# Reshaping a minibinder's interface with a HIT domain protein

The starting design is an 85-residue minibinder that lays its strands, nearby loops and part of a helix against a HIT domain-containing protein from Burkholderiales. All structures and binding effects described here are computed, and none is measured in a laboratory.

Target sequence: MTMATTGPVPGCPFCEGPGGRIVFEGTKLRVIHAEEAGFPAFYRVIWREHAAEFSDLSAADRVLCMEAVTVVEQCLREHLSPAKINLAALGNMVPHLHWHVIARFAGDTHFPGSVWAPVQREADAAQLAAVAERLPELERAMMARLGTRSF

Starting binder sequence: MELVVESDFSDEEVERIVELLKEYLERRYGITDVDERGYRIKLVGDSDMAKLYFQLIKGKDEYYLLLAFLVYREGDEIVLEAAPP

A model of the two together, with the target as the first chain:
Amino acid sequence: MTMATTGPVPGCPFCEGPGGRIVFEGTKLRVIHAEEAGFPAFYRVIWREHAAEFSDLSAADRVLCMEAVTVVEQCLREHLSPAKINLAALGNMVPHLHWHVIARFAGDTHFPGSVWAPVQREADAAQLAAVAERLPELERAMMARLGTRSF
Amino acid sequence: MELVVESDFSDEEVERIVELLKEYLERRYGITDVDERGYRIKLVGDSDMAKLYFQLIKGKDEYYLLLAFLVYREGDEIVLEAAPP
């Protein structure tokens, strides 16, 4: 059933607000920068309409969503050379379809665990600042590439 | 501060939850001036497993810090546990 996509859900943080700093606003989805301590290059691709599960989307919309995720991942890889990109939907706390796209570095506070696992080491403030300085350029690349299509 | 409480926590318990949240913000984010900013807290659910959503507003049309927590009692203690959105 796809009836769950007919309007905003009261109390849903992604229906009631952007969820973070908007990098790109399309007709079907948005990309935001998420403020996450220790992870300066942490993005979310948020489906505009409230959809509970990925399979609630049509096949075409599932492809469109993952193409946006791919653009975000590629921009992070090209500008930051991370050790890995983490992709995760999750949504146990905010059941409005979104994808986390996270640049991971071997020296980050949690590697090799998820960003929600126990902390493994202290933050390297200089490294975090260096990554943060690159965000404007990589975000301009995201906007340019996302803007070439009807997201 | 906007505080929406839809749970069975007492007023005293809600005050404790807010204090735990402020301790988390200082420890994890270095934020010590939350009362000088705009923020929203929504606490929903029964006290054996409630959800807390915290949003810090940083200017008009600027990014938001959005954090989610599970809140529950463990004995006489209240536990605030960060959880993935």

The binder's Lys51, Tyr53, Ala68, Leu70 and Ala83 gather around target Met93, while its tail, Pro84 and Pro85, reaches target Leu90, Val94 and Trp116. Binder Leu66 rests on target Pro13 and Phe14, and the first helix meets target Glu36 and Ala37. Each design is compared with the baseline, the best design so far.

## The central strands and the tail

Mutating binder Lys51 to Gln and Ala83 to Arg is predicted to be deleterious. Both original residues touch target Met93, and the mutant has no reliable placement on the target. Arginine may be too bulky for alanine's space, though either mutation could be responsible.

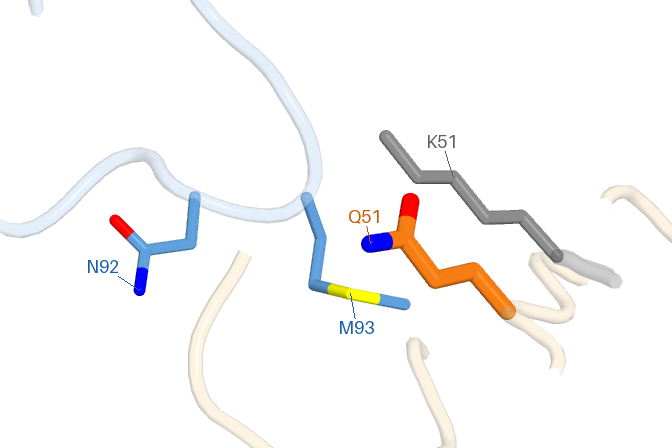
Binder Lys51 to Gln near target Asn92 and Met93, with the old side chain gray, the new one orange and target residues blue. Dashes in these pictures mark polar contacts in a single prediction; some don't hold up in repeat predictions, and the text doesn't count them.

With Leu66 to Trp and Pro84 to Phe, the binder scores below the baseline. Leu66 originally covers target Pro13 and Phe14, and Pro84 lies against target Leu90 and Trp116. The new binding arrangement is uncertain, but large rings may overfill these hydrophobic sites.

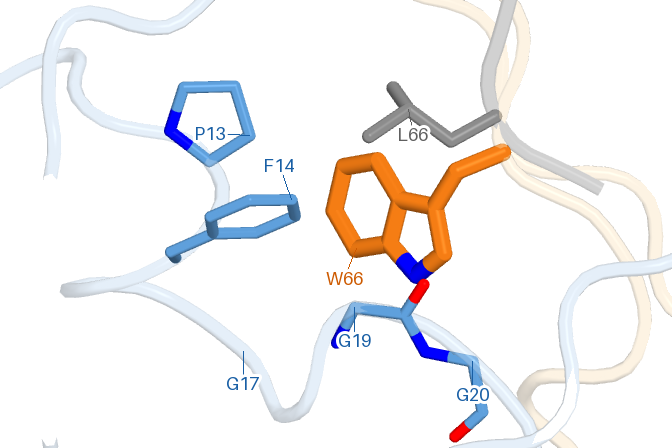
Binder Leu66 to Trp beside target Pro13 and Phe14.

Changing binder Tyr63 to Glu and Pro85 to Asn is predicted to be neutral, so neither is kept. Position 63 loses its contact with target Glu35. Asn85 still touches target Val94, but trades proline's backbone hydrogen bonds to target Gly91, Met93 and Val94 for bonds to target Arg44 and His98. The gains and losses may cancel.

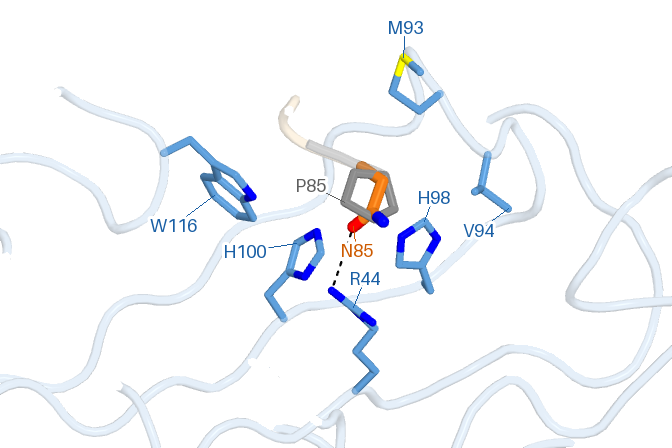
Binder Pro85 to Asn among target Arg44, Val94 and His98.

A design carrying Lys51 to Phe and Pro85 to His scores below the baseline. Phe51 keeps lysine's contact with target Met93, and His85 replaces proline's hydrogen bonds with bonds to target Arg44 and His98. The binder also shifts, gaining contacts with target Gly11, Phe14 and Arg21 but losing others with Pro18, Glu35 and Glu36. That rearrangement may cost more than it returns.

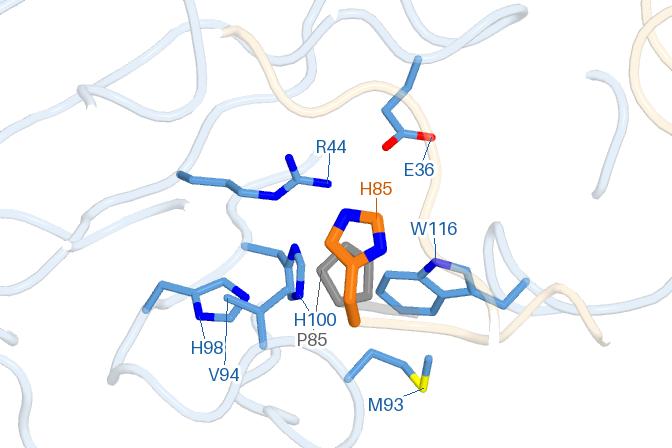
Binder Pro85 to His near target Arg44, Met93, Val94 and His98.

Binder mutations Leu66 to Tyr and Pro84 to Val are together predicted to be deleterious. The original residues fit against target Pro13 and Phe14, and Leu90 and Trp116, respectively, whereas the mutant cannot be placed with confidence. Shape seems to matter here as well as hydrophobicity.

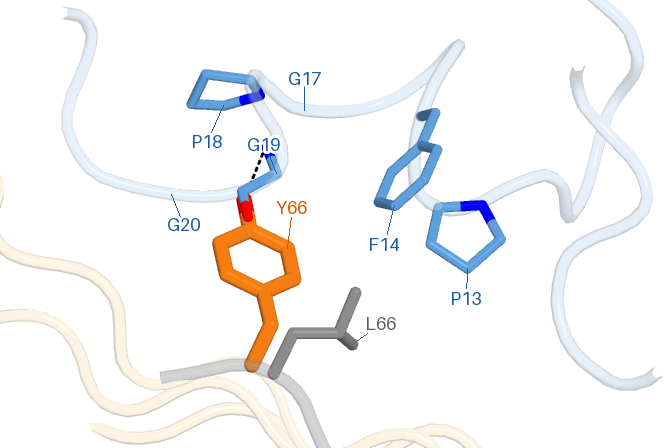
Binder Leu66 to Tyr with target Pro13, Phe14 and Pro18.

## The rim and the core it surrounds

Replacing binder Arg28 with Thr and Lys42 with Leu scores level with the baseline, which stays unchanged. Thr28 gives up arginine's hydrogen bond to the backbone of target Ala37, and Leu42 only grazes target Gly11, where lysine rested. Binder Tyr63 also leaves target Glu35. These contacts appear to contribute little here.

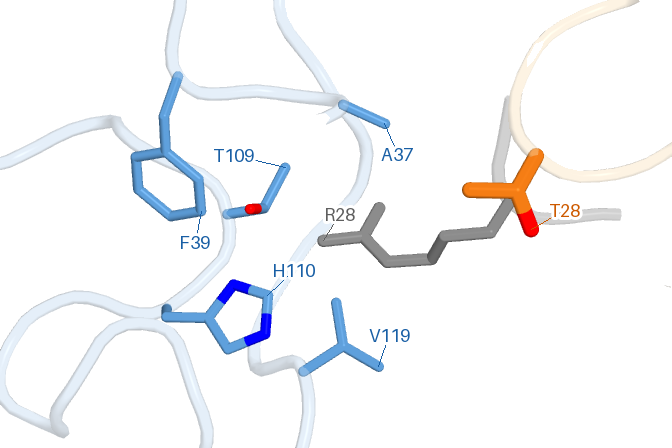
Binder Arg28 to Thr near target Ala37 and Phe39.

The design with Lys51 to Gln and Leu66 to Lys is predicted to be strongly deleterious. No dependable complex emerges to show what becomes of the contacts with target Met93, Pro13 and Phe14. A plausible cause is the charge at position 66, since burying lysine against nonpolar rings strips away its water without compensation.

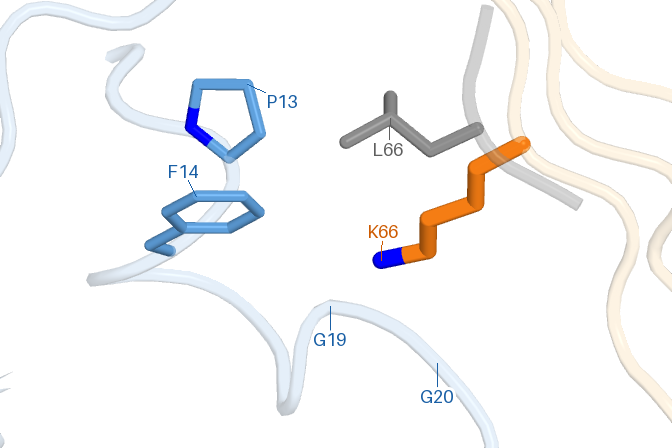
Binder Leu66 to Lys next to target Pro13 and Phe14.

Mutating binder Tyr64 to Pro and Pro85 to Ile is predicted to be beneficial, and both enter the baseline. Pro64 keeps tyrosine's contact with target Gly20 but releases Pro18. Ile85 retains contact with target Val94 and the backbone bond to Gly91, while reaching target Phe14 and His98 and hydrogen-bonding to the latter through its backbone. Fuller hydrophobic packing may explain the gain, although the mutations are not tested separately.

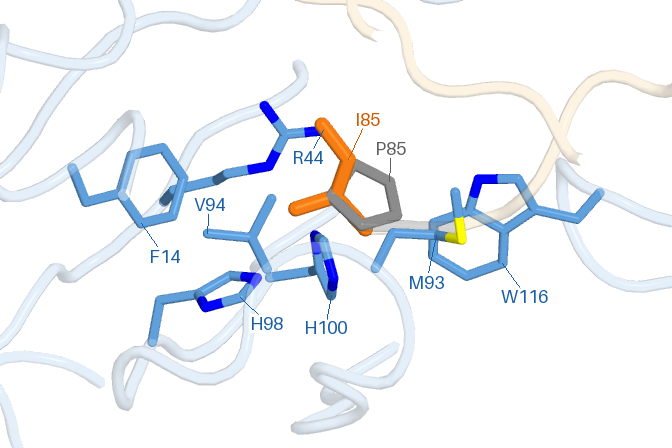
Binder Pro85 to Ile among target Phe14, Val94 and His98.

## Along the target's N-terminal segment and neighboring loops

Adding Lys42 to Arg and Pro64 to Leu gives a binder that scores above the baseline and replaces it. Where lysine now only brushes target Gly11, Arg42 lies against it and hydrogen-bonds to its backbone. Leu64 touches target Pro18 as well as Gly20. The longer reach of either side chain could help.

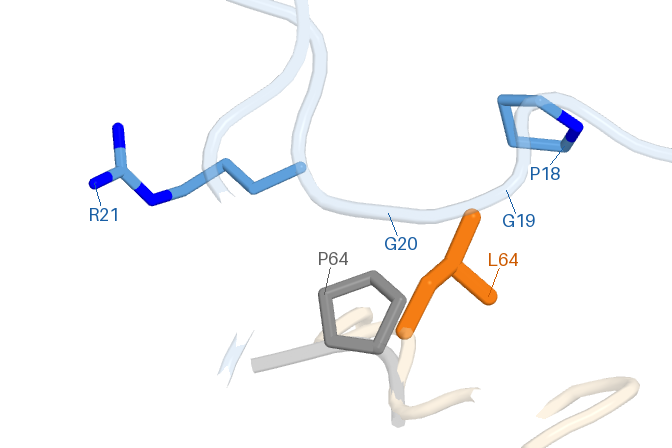
Binder Pro64 to Leu along target Pro18, Gly19, Gly20 and Arg21.

Binder Gln55 to Tyr combined with Ala83 to Val scores far below the baseline. Beforehand, Gln55 skims target Pro13 and Ala83 sits against target Met93; afterward, the binder's position is unresolved. Valine, like arginine earlier, may crowd a site suited to a small residue.

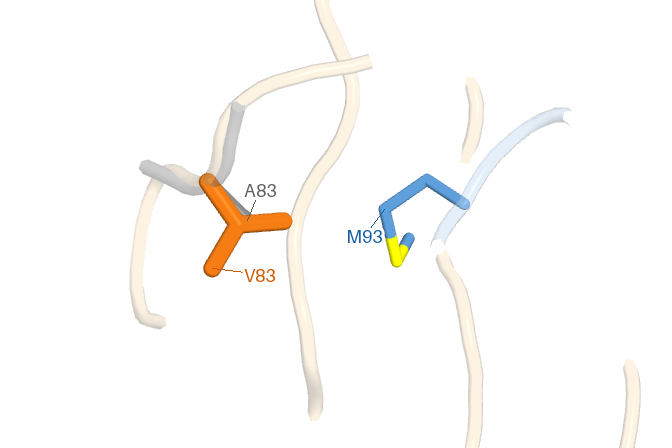
Binder Ala83 to Val beside target Met93.

Changing binder Ile57 to Pro and Leu64 to Pro is predicted to be highly deleterious. Neither residue at 57 holds a persistent contact, and Pro64 lets go of target Pro18. New polar contacts form with target Glu16, Asn92 and Met93, but binder Tyr53 stops packing against target Met93, binder Leu65 leaves target Glu35, and binder Tyr29 loses its bond to target Ala37. Proline at 57 may distort the loop, since it restricts backbone shape even without touching the target.

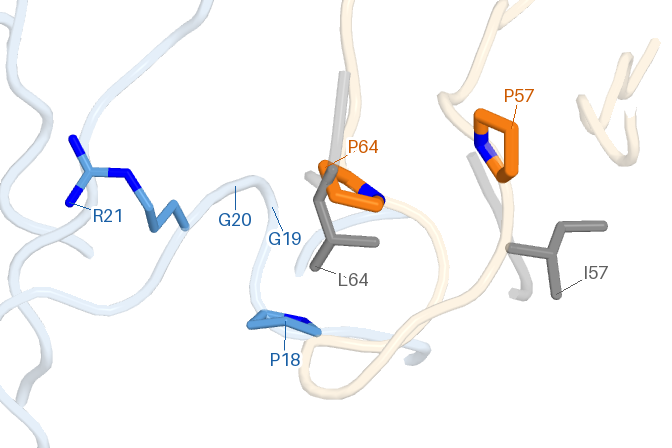
Binder Leu64 to Pro and Ile57 to Pro, with target Pro18 through Arg21.

With Tyr29 to Val and Lys51 to Leu, the design scores well below the baseline. Tyr29 spans target Glu35, Glu36 and Ala37 and bonds to the Ala37 backbone, all of which the shorter valine loses. Leu51 preserves contact with target Met93, so the missing tyrosine is the likelier cause. A new backbone bond between binder Tyr63 and target Gly20 does not appear to compensate.

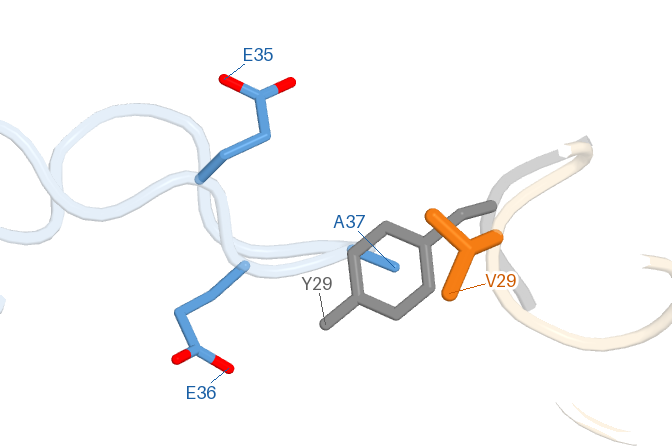
Binder Tyr29 to Val facing target Glu35, Glu36 and Ala37.

Together, binder Lys51 to Phe, Gln55 to Tyr and Leu64 to Pro are predicted to be beneficial, and all are carried forward. Phe51 offers target Met93 an aromatic face, often a good partner for methionine. Tyr55 settles onto target Pro13, which glutamine hardly reached, and hydrogen-bonds to target Glu16. Pro64 exchanges target Pro18 for Arg21 while keeping Gly20. Each mutation has already appeared in a lower-scoring design, which shows why one combination cannot settle a mutation's worth.

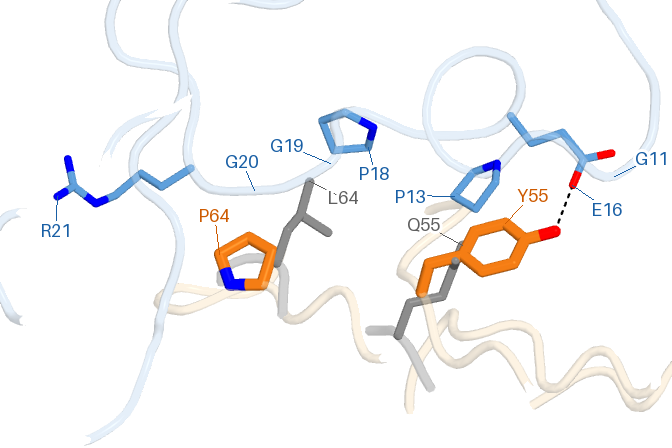
Binder Leu64 to Pro and Gln55 to Tyr, with target Pro13, Glu16, Gly20 and Arg21.

## Around target Glu16 and Glu35

A design combining Ile57 to Arg, Tyr63 to Leu and Pro84 to Ile scores far below the baseline. The replaced residues touch target Glu16, Glu35, and the Leu90 and Trp116 pair, respectively. With no trustworthy model of the new complex, the cause stays open, though every design that replaces binder Pro84 has scored lower.

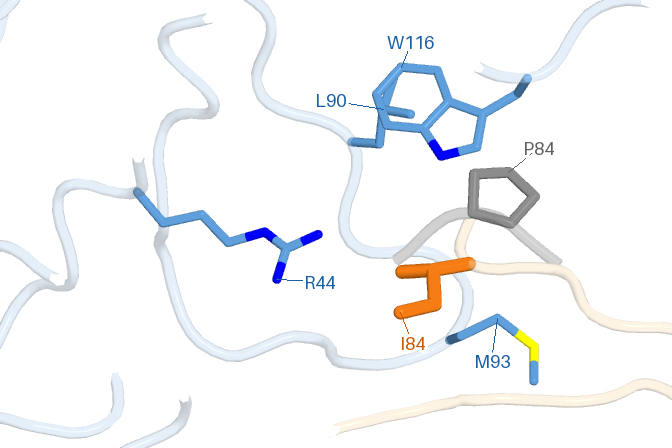
Binder Pro84 to Ile, overlaid on the baseline's pose, near target Leu90, Met93 and Trp116.

Mutating binder Tyr29 to Lys and Tyr55 to Lys is predicted to be severely deleterious. In the baseline, Tyr29 leans on target Glu35 and Tyr55 engages target Pro13 and Glu16. The mutant finds no convincing fit, suggesting that a positive charge near glutamate cannot substitute for the rings' packing.

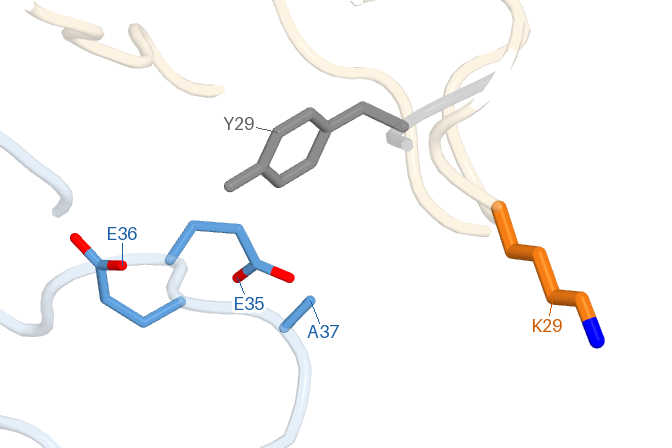
Binder Tyr29 to Lys, overlaid on the baseline's pose, beside target Glu35, Glu36 and Ala37.

With Glu62 to Asp and Leu65 to Lys, the binder scores far below the baseline. Asp62 loses a faint contact with target Arg21, while Lys65 keeps leucine's contact with target Glu35 and adds a salt bridge. However, binder Tyr55 loses its bond to target Glu16, and binder Tyr63 and Pro64 part from target Glu35 and Arg21. The salt bridge may be worth less than these neighboring contacts.

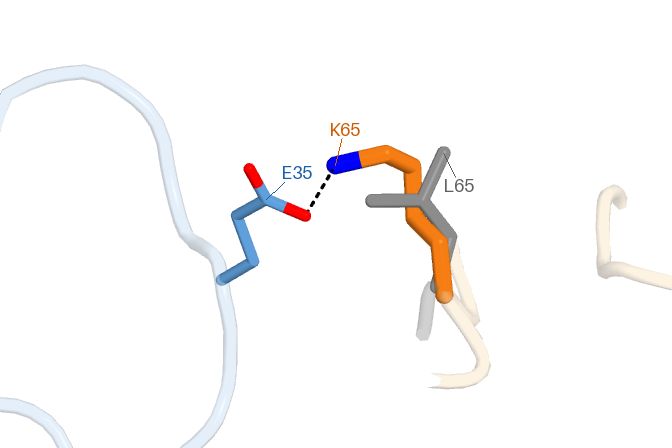
Binder Leu65 to Lys beside target Glu35.

## The whole interface

The best design scores far above the starting one and has a confidently predicted interface. It carries Lys42 to Arg, Lys51 to Phe, Gln55 to Tyr, Tyr64 to Pro and Pro85 to Ile.

Final binder sequence: MELVVESDFSDEEVERIVELLKEYLERRYGITDVDERGYRIRLVGDSDMAFLYFYLIKGKDEYPLLLAFLVYREGDEIVLEAAPI

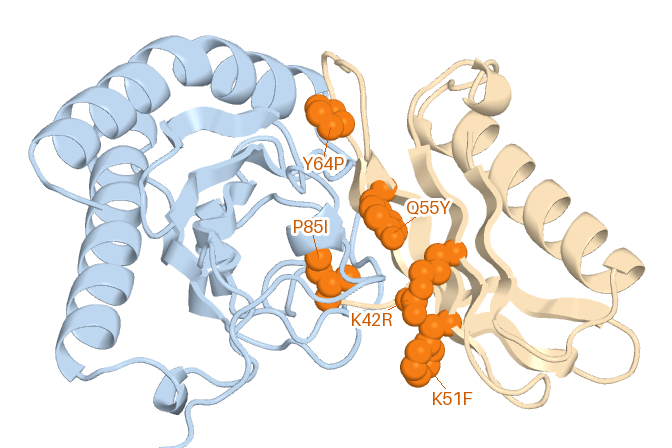
The final complex, with the target pale blue, the binder pale orange and side chains that differ from the start as orange spheres.

Because the mutations come in groups, preferences at single positions remain inferences. The predictions favor a snug, largely nonpolar cradle for target Met93, built from binder Phe51, Tyr53, Ala68, Leu70 and a small Ala83. They also favor binder Leu66 on target Pro13 and Phe14, binder Pro84 on target Leu90 and Trp116, and a hydrophobic Ile85 whose backbone bonds to target Gly91 and His98.

At the rim, the favored binder keeps Tyr29, Tyr63 and Leu65 against target Glu35. Its Arg42 hydrogen-bonds to target Gly11, its Tyr55 does so to target Glu16, and its Arg40 forms a salt bridge with that same glutamate. Binder position 64 accepts proline or leucine, depending on the accompanying mutations.

In the binder, the predictions argue against aromatic rings or lysine at 66, larger residues at 83, replacing Pro84 or Tyr29, proline at 57, and trading well-packed side chains for lysine simply because a target glutamate is nearby.